Substitutions in a minibinder against the flagellar chaperone FliS

The target was the flagellar secretion chaperone FliS from Bacillota.

Target sequence: MAPNNAYAQYRENSVYTAAPEDLMLMLYNGLVKFLMQAQMSICDKRIEKAGECIIKAQDIISEFRYTLDRKYEISCQLDLLYDYMHRRLVEANIKKDEEIVKEILGHAKELRDTWENASKLAKQQQKKSADTQMAK

Starting binder sequence: MTLEKMIKEVEELIEEVENAGLESARADFLSELAEKMKSSDDEAEIERLIPRLLLYFQPVQMYLARYKSQ

Every structure and every effect on binding described here came from computation, and none was measured in an experiment.

1. M62F, in helix 3 of the binder, left the predicted stability of the complex essentially unchanged. Met62 had rested against target Leu23 and Met24, whereas the phenylalanine kept Leu23 and exchanged Met24 for Pro20 and Thr67. One set of nonpolar contacts apparently replaced another of similar worth. The starting design remained the template, the best design so far and the basis of the next variant.

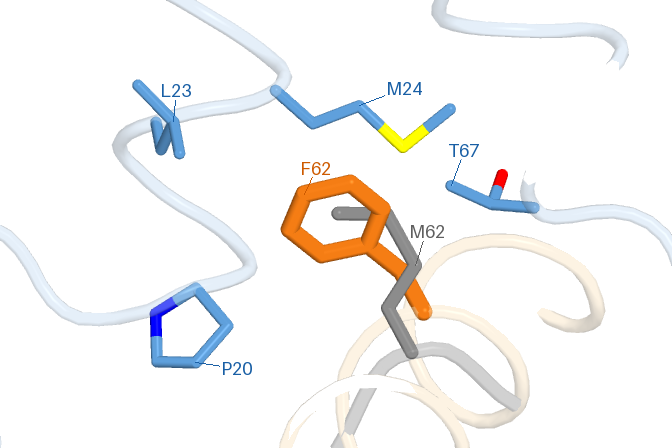
M62F beside target Pro20, Leu23, Met24 and Thr67, with the old side chain in gray, the new one in orange and target residues in blue. The close-ups each come from a single predicted structure, whose polar contacts are dashed; a bond that most other predictions lack is treated as absent in the text.

2. With P59A, also in helix 3, the modelled interface improved greatly. Alanine lay against target Trp115 just as proline had. Binder Leu55 now reached that tryptophan too, while binder Gln58 lost a hydrogen bond to the backbone of target Phe64. These modest shifts hardly explained so large an effect. Proline lacks the amide hydrogen that a regular helix needs, so its removal may have let helix 3 settle more favorably. This variant became the template.

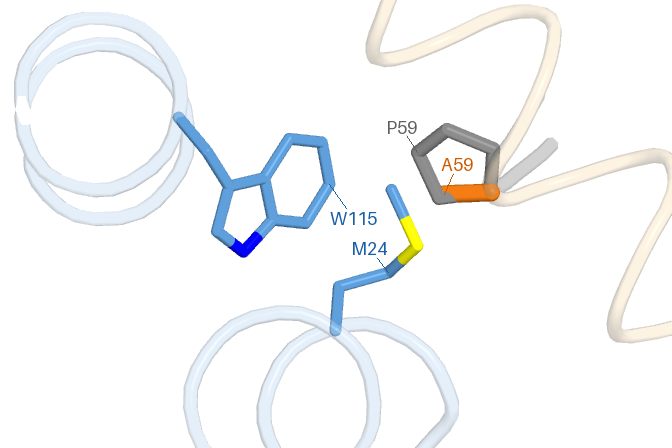
P59A with target Met24 and Trp115.

3. The helix 3 substitutions L55S, M62I and A65H were together predicted to destabilize the complex severely. Leu55 had contacted target Leu111, Thr114 and Trp115, of which the small, polar serine kept only Trp115. Isoleucine retained target Met24 and Thr67 but gave up Leu23, Leu27 and Phe64, which Met62 reached in this template. His65 added target Tyr66 to the alanine's contact with Thr67, and binder Tyr56 lost Trp115. Thinner hydrophobic packing was the likely cause, though no single substitution could be blamed. The template was kept.

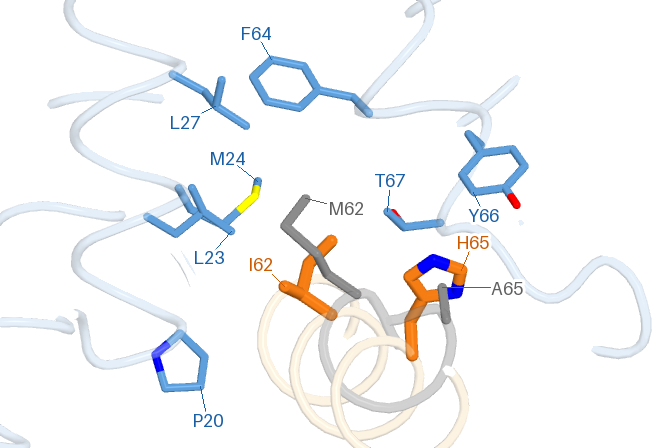
M62I and A65H among target Leu23, Met24, Leu27, Phe64, Tyr66 and Thr67.

4. When L55G, Y56L and F57Y were made side by side in helix 3, the modelled interface deteriorated sharply, and none was retained. The binder could no longer be placed reliably, so its new contacts were unknown. In the template, Leu55 had covered target Leu111, Thr114 and Trp115, and Phe57 had met target Tyr72 and Ile74. Tyr56 had hydrogen-bonded to target Glu21 and lain along Trp115, Ala118 and Ala122. Glycine both removes a side chain and loosens a helix, which may have compounded the changes to the aromatic residues.

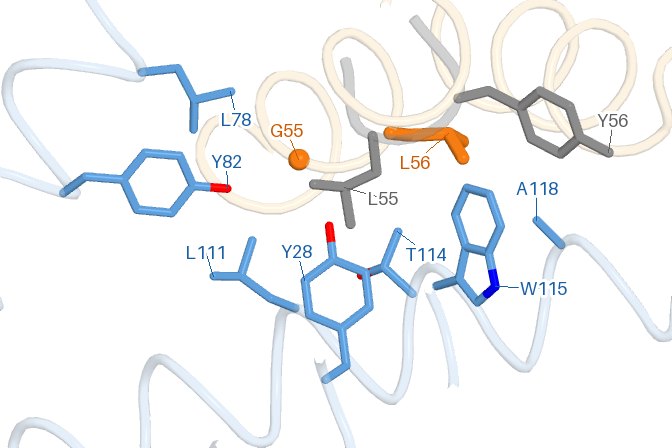
L55G and Y56L with target Leu111, Thr114, Trp115 and Ala118.

5. F29H in helix 2, combined with M62F in helix 3, was predicted to stabilize the complex. Histidine kept the phenylalanine's contact with target Ala122 but released Leu121 and Gln125. Phe62 held target Leu23, Met24, Leu27 and Thr67, losing Phe64. Next to it, binder Tyr63 gained a contact with target Met24 and a hydrogen bond to the backbone of Pro20, which may have outweighed the losses. M62F alone had been neutral, but in a different template, so the credit could not be divided. Both substitutions were carried forward.

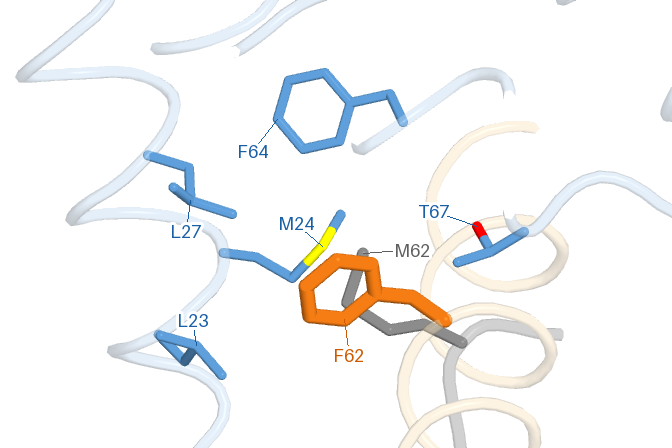
M62F with target Leu23, Met24, Leu27, Phe64 and Thr67.

6. Y63V, in helix 3, caused a large deterioration of the modelled interface. Tyrosine had spread over target Pro20, Leu23 and Met24 and hydrogen-bonded to the backbone of Pro20 and Met24. Valine touched only Pro20. In addition, binder Gln58 lost target Leu68, and binder Ala59 lost target Met24. This template seemed to rely on the tyrosine to hold that patch, a task for which valine lacks both reach and a polar group. Tyr63 stayed in the template.

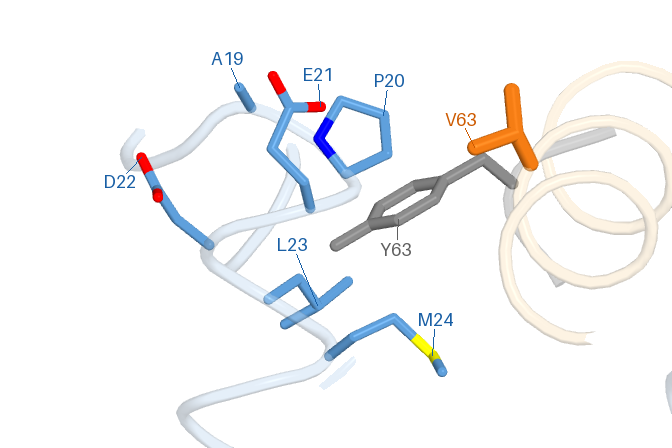
Y63V beside the target segment from Ala19 to Met24.

7. A variant carrying A59M, Y63E and R66N, all in helix 3, was predicted to destabilize the complex and was set aside. Met59 kept target Trp115 but lost the alanine's contact with Met24. Glu63 retained only target Pro20, without the tyrosine's hydrogen bonds. Arg66 had leaned on target Leu23, whereas asparagine merely grazed target Tyr16. Each position thus withdrew from Leu23 or Met24, and leaving this nonpolar surface less covered plausibly accounted for the result.

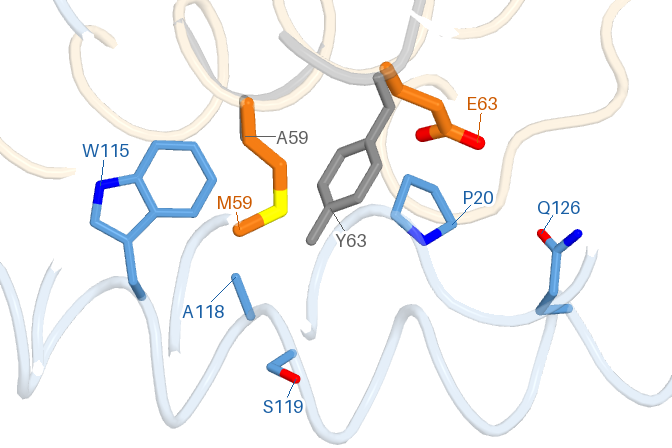
Y63E and A59M, with the old binder laid onto the new pose, near target Pro20, Trp115 and Ala118.

8. The modelled interface improved when R26F in helix 2 accompanied F62M and Y63D in helix 3. Arg26 had contacted only target Pro20, but phenylalanine extended across Pro20, Glu21, Met24 and Trp115. The restored Met62 kept target Met24 and Thr67 and took up Phe64 in place of Leu23 and Leu27. Asp63 made no lasting contact with the target. The ring at position 26 may have taken over the patch vacated by Tyr63, although no variant tested R26F alone. All three substitutions entered the template.

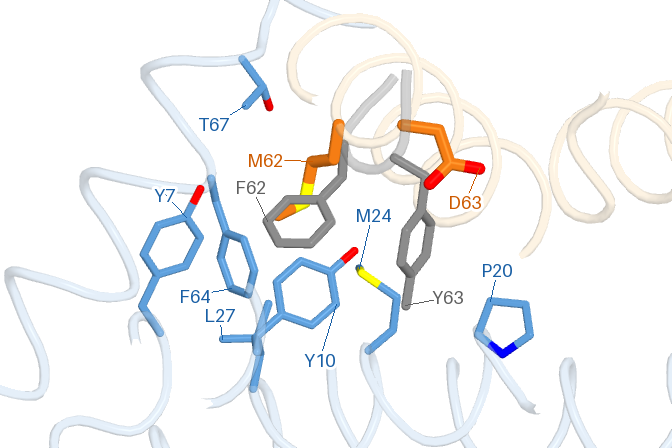
F62M and Y63D with target Pro20, Met24, Leu27, Phe64 and Thr67.

9. M1H at the binder's N-terminus, with F57V and Q58V in helix 3, was predicted to destabilize the complex greatly. No dependable binding arrangement emerged, leaving only the old contacts to interpret. Met1 had lain against target Glu73, Ile74 and Gln77, and Phe57 against Tyr72 and Ile74. Gln58 had fitted among target Phe64, Leu68 and Tyr82, hydrogen-bonding to the last. Adjacent valines, short and poorly suited to a helix, probably could not reproduce this fit. The template stood.

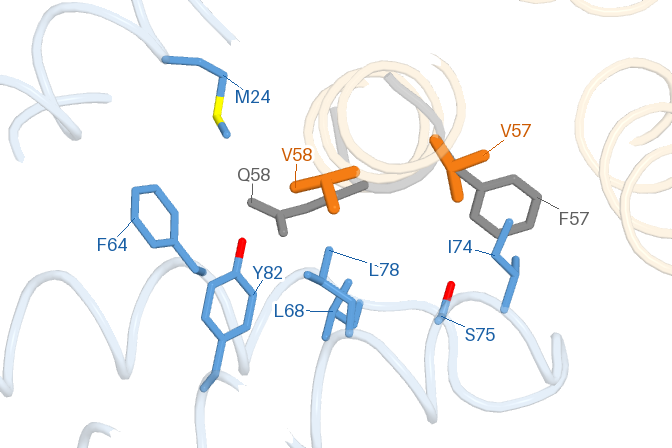
Q58V and F57V with target Phe64, Leu68, Ile74 and Tyr82.

10. M62R, in helix 3, made no appreciable difference to the modelled interface and was not adopted. Arginine gave up the methionine's contacts with target Met24 and Phe64, kept Thr67, and formed a salt bridge with target Glu63. The position appeared to border both nonpolar and charged surface, so that an ion pair could compensate for lost packing.

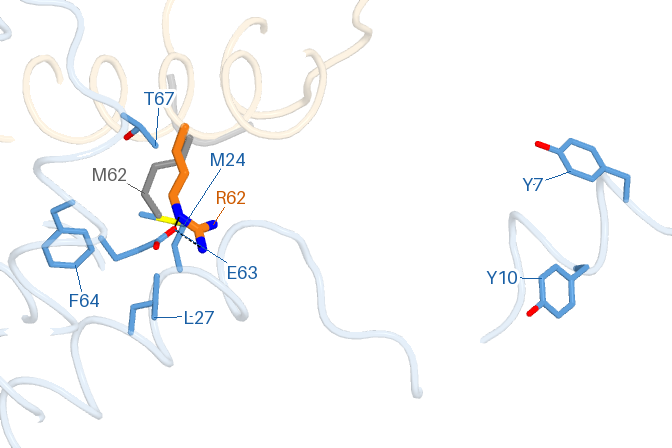
M62R with target Met24, Glu63, Phe64 and Thr67.

11. After E12F in helix 1, the predicted stability was about the same. Glutamate had already rested against target Tyr72, and phenylalanine added Lys71. Elsewhere, binder Arg66 came near the similarly charged target Arg11. Either the added contact was worth little or repulsion offset it, and the template kept Glu12.

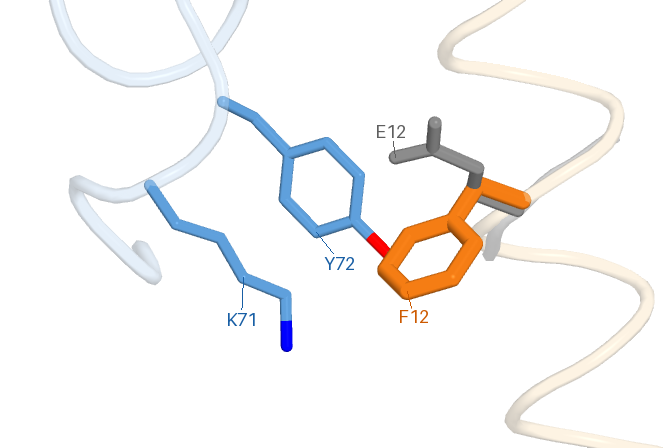
E12F beside target Lys71 and Tyr72.

12. Pairing F57V with M62N in helix 3 made the modelled interface deteriorate markedly. Valine held target Ile74 but lost the phenylalanine's contact with Tyr72. Asparagine only brushed target Tyr10, Met24 and Thr67, where methionine had fitted against Met24, Phe64 and Thr67. Other contacts shifted too: binder Gln58 gained a hydrogen bond to target Tyr28, while binder Glu9 and Tyr56 lost their packing with target Ile74 and Trp115, respectively. Shortening both hydrophobic side chains may have changed how the binder sat. The pair was discarded.

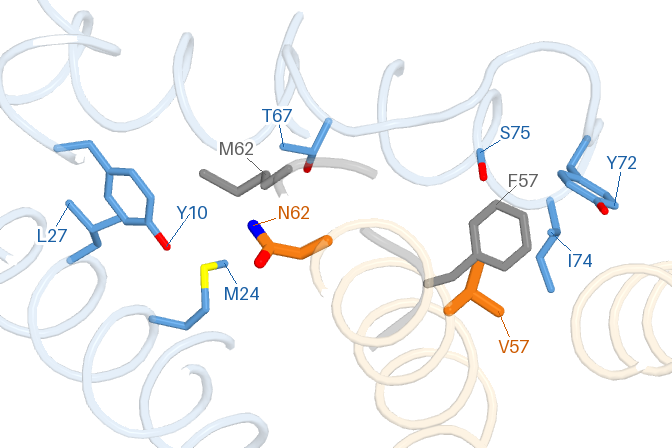
M62N and F57V with target Tyr10, Met24, Thr67, Tyr72 and Ile74.

13. M1I at the N-terminus, E9S in helix 1 and H29D in helix 2 were jointly predicted to destabilize the complex strongly. Isoleucine preserved the methionine's contacts, and Asp29 traded contact with target Ala122 for a hydrogen bond to Gln126. Glu9 had lain along target Tyr72, Glu73 and Ile74, hydrogen-bonding to the backbone of Glu73 and Ile74, but serine simply touched Ile74. A carboxylate is well suited to backbone amides at the start of a helix, so those bonds were plausibly the main loss, although E9S was not tested separately. The template was unchanged.

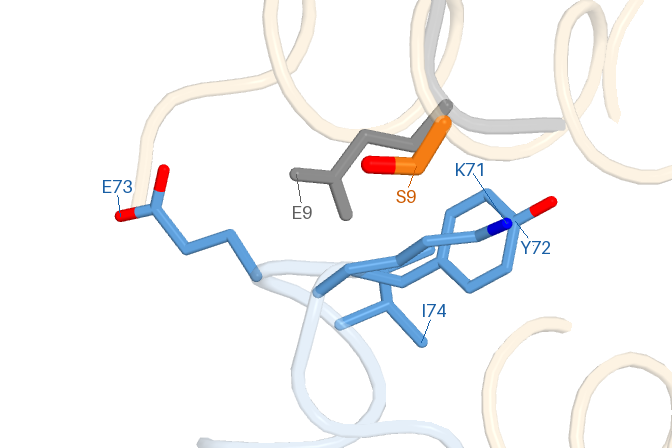
E9S beside target Lys71, Tyr72, Glu73 and Ile74.

14. With Q58I in helix 3, the modelled interface deteriorated greatly. Glutamine had reached among target Phe64, Leu68 and Tyr82 and formed a hydrogen bond with Tyr82, whereas isoleucine contacted only Leu78. Although its lining was largely hydrophobic, this site evidently favored a longer, unbranched stem ending in a polar group. Gln58 was retained.

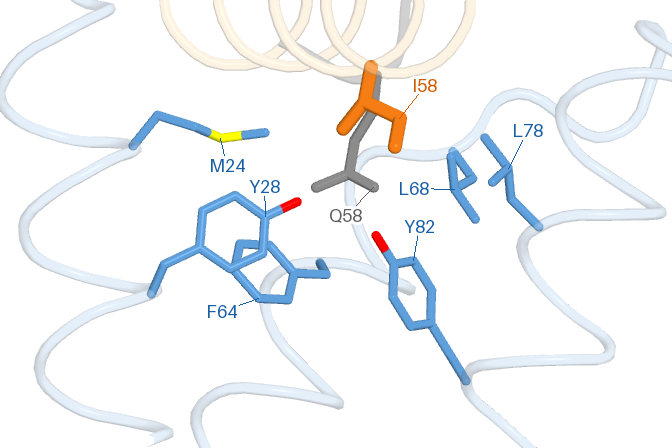
Q58I among target Phe64, Leu68, Leu78 and Tyr82.

15. A large destabilization was predicted for M6R in helix 1 together with L55I in helix 3. Arginine replaced the methionine's nonpolar contact with target Ile74 by a hydrogen bond to Gln77. Ile55 kept target Thr114 and Trp115 but no longer reached Leu111, perhaps because isoleucine branches closer to the backbone than leucine. Either loss of hydrophobic contact could have been responsible, and neither substitution was carried forward.

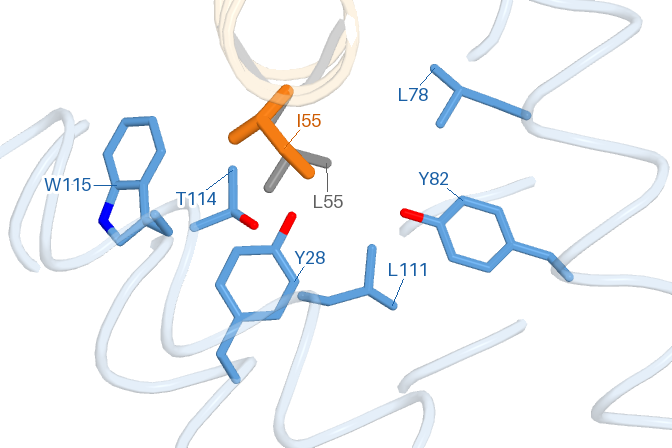
L55I with target Leu111, Thr114 and Trp115.

16. K5E in helix 1, with Y56L and A59M in helix 3, led to a steep deterioration of the modelled interface. Reversing the charge of Lys5 removed its salt bridge to target Glu73. Leu56 kept target Ala118 but lost Trp115, while Met59 touched both, and binder Phe26 also lost Trp115. The bulkier methionine may have crowded its neighbors away from the tryptophan, though its effect could not be separated from the others. The template was left as it was.

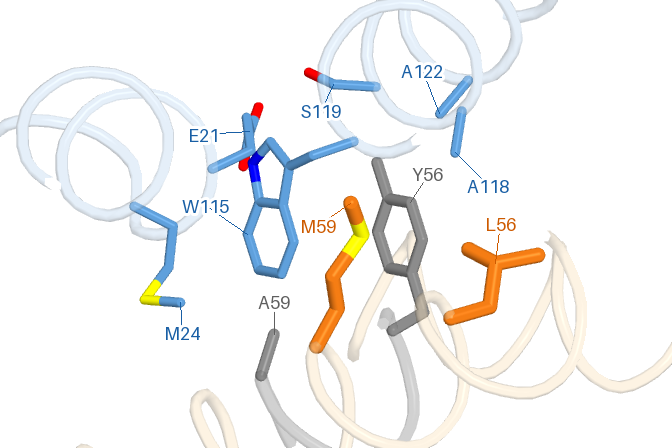
Y56L and A59M near target Glu21, Met24, Trp115 and Ala118.

17. R52P and L54P, in helix 3, were predicted neither to stabilize nor to destabilize the complex appreciably, and they were not kept. Pro52 added target Thr114 to the arginine's contact with Ala118. Pro54 held target Ile74 but lost Leu78, which binder Leu55 and Gln58 picked up. Binder Leu53 also gained target Ile74, while Met1 lost target Gln77. This redistribution may have preserved the packing, but the contacts did not explain why the helix tolerated prolines here.

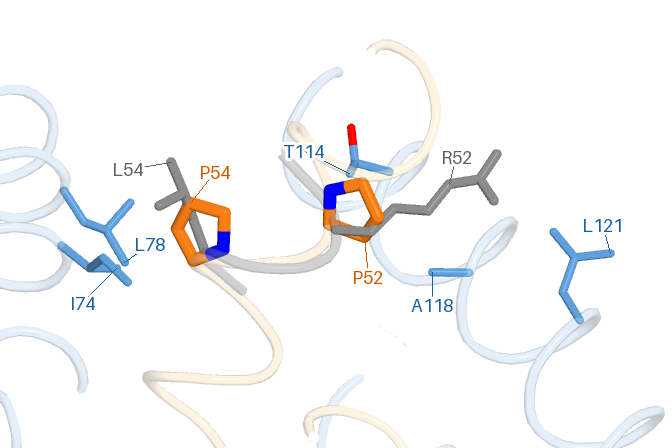
R52P and L54P with target Ile74, Leu78, Thr114 and Ala118.

18. When H29F in helix 2 was combined with Y56A in helix 3, the modelled interface deteriorated. Phenylalanine extended the histidine's contact with target Ala122 to Ala118, Leu121 and Gln125. Alanine, however, scarcely reached target Trp115, where Tyr56 had covered both Trp115 and Ala118, and binder Phe26 lost target Pro20. Extra contact farther along the target helix apparently could not repay the loss of a ring beside the tryptophan. The variant was not adopted.

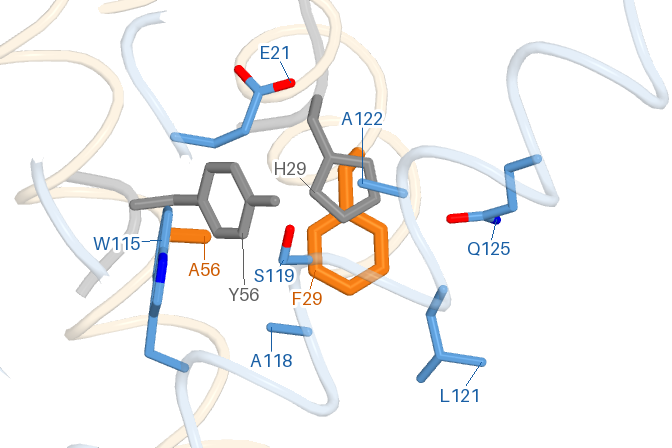
H29F and Y56A with target Trp115, Ala118, Leu121, Ala122 and Gln125.

The best design overall was variant 8, which differed from the start by R26F, F29H, P59A and Y63D, position 62 having returned to methionine. Its interface was modelled with confidence, and its complex was predicted to be far more stable than the starting one.

Final binder sequence: MTLEKMIKEVEELIEEVENAGLESAFADHLSELAEKMKSSDDEAEIERLIPRLLLYFQAVQMDLARYKSQ

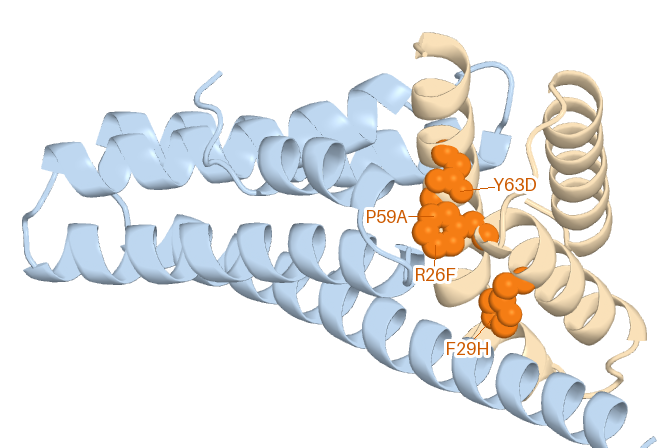
The final complex, with the target in pale blue, the binder in pale orange and the side chains that differ from the start as orange spheres.

The predictions favored a binder that surrounded target Trp115 with closely fitting side chains: leucine at 55, aromatic rings at 26 and 56, and a small alanine at 59. P59A was the only substitution that improved the modelled interface on its own. Binder Gln58 supplied the reach and polar tip suited to target Tyr82. The patch at target Pro20 and Met24 appeared to need an aromatic cover, from binder position 63 or 26. Around target Tyr72 to Ile74, the favored designs kept hydrophobic Met6 and Phe57, Glu9 for backbone hydrogen bonds and Lys5 for a salt bridge, although the evidence for these came from combined substitutions.

Binder position 62 accepted methionine, phenylalanine or arginine, and positions 12, 52 and 54 tolerated the changes tried. The predictions disfavored proline at 59, isoleucine at 58 and removal of the ring at 63 without a replacement nearby. They also went against every combination that put a smaller or β-branched residue at 55, 56 or 57, even when new contacts formed elsewhere.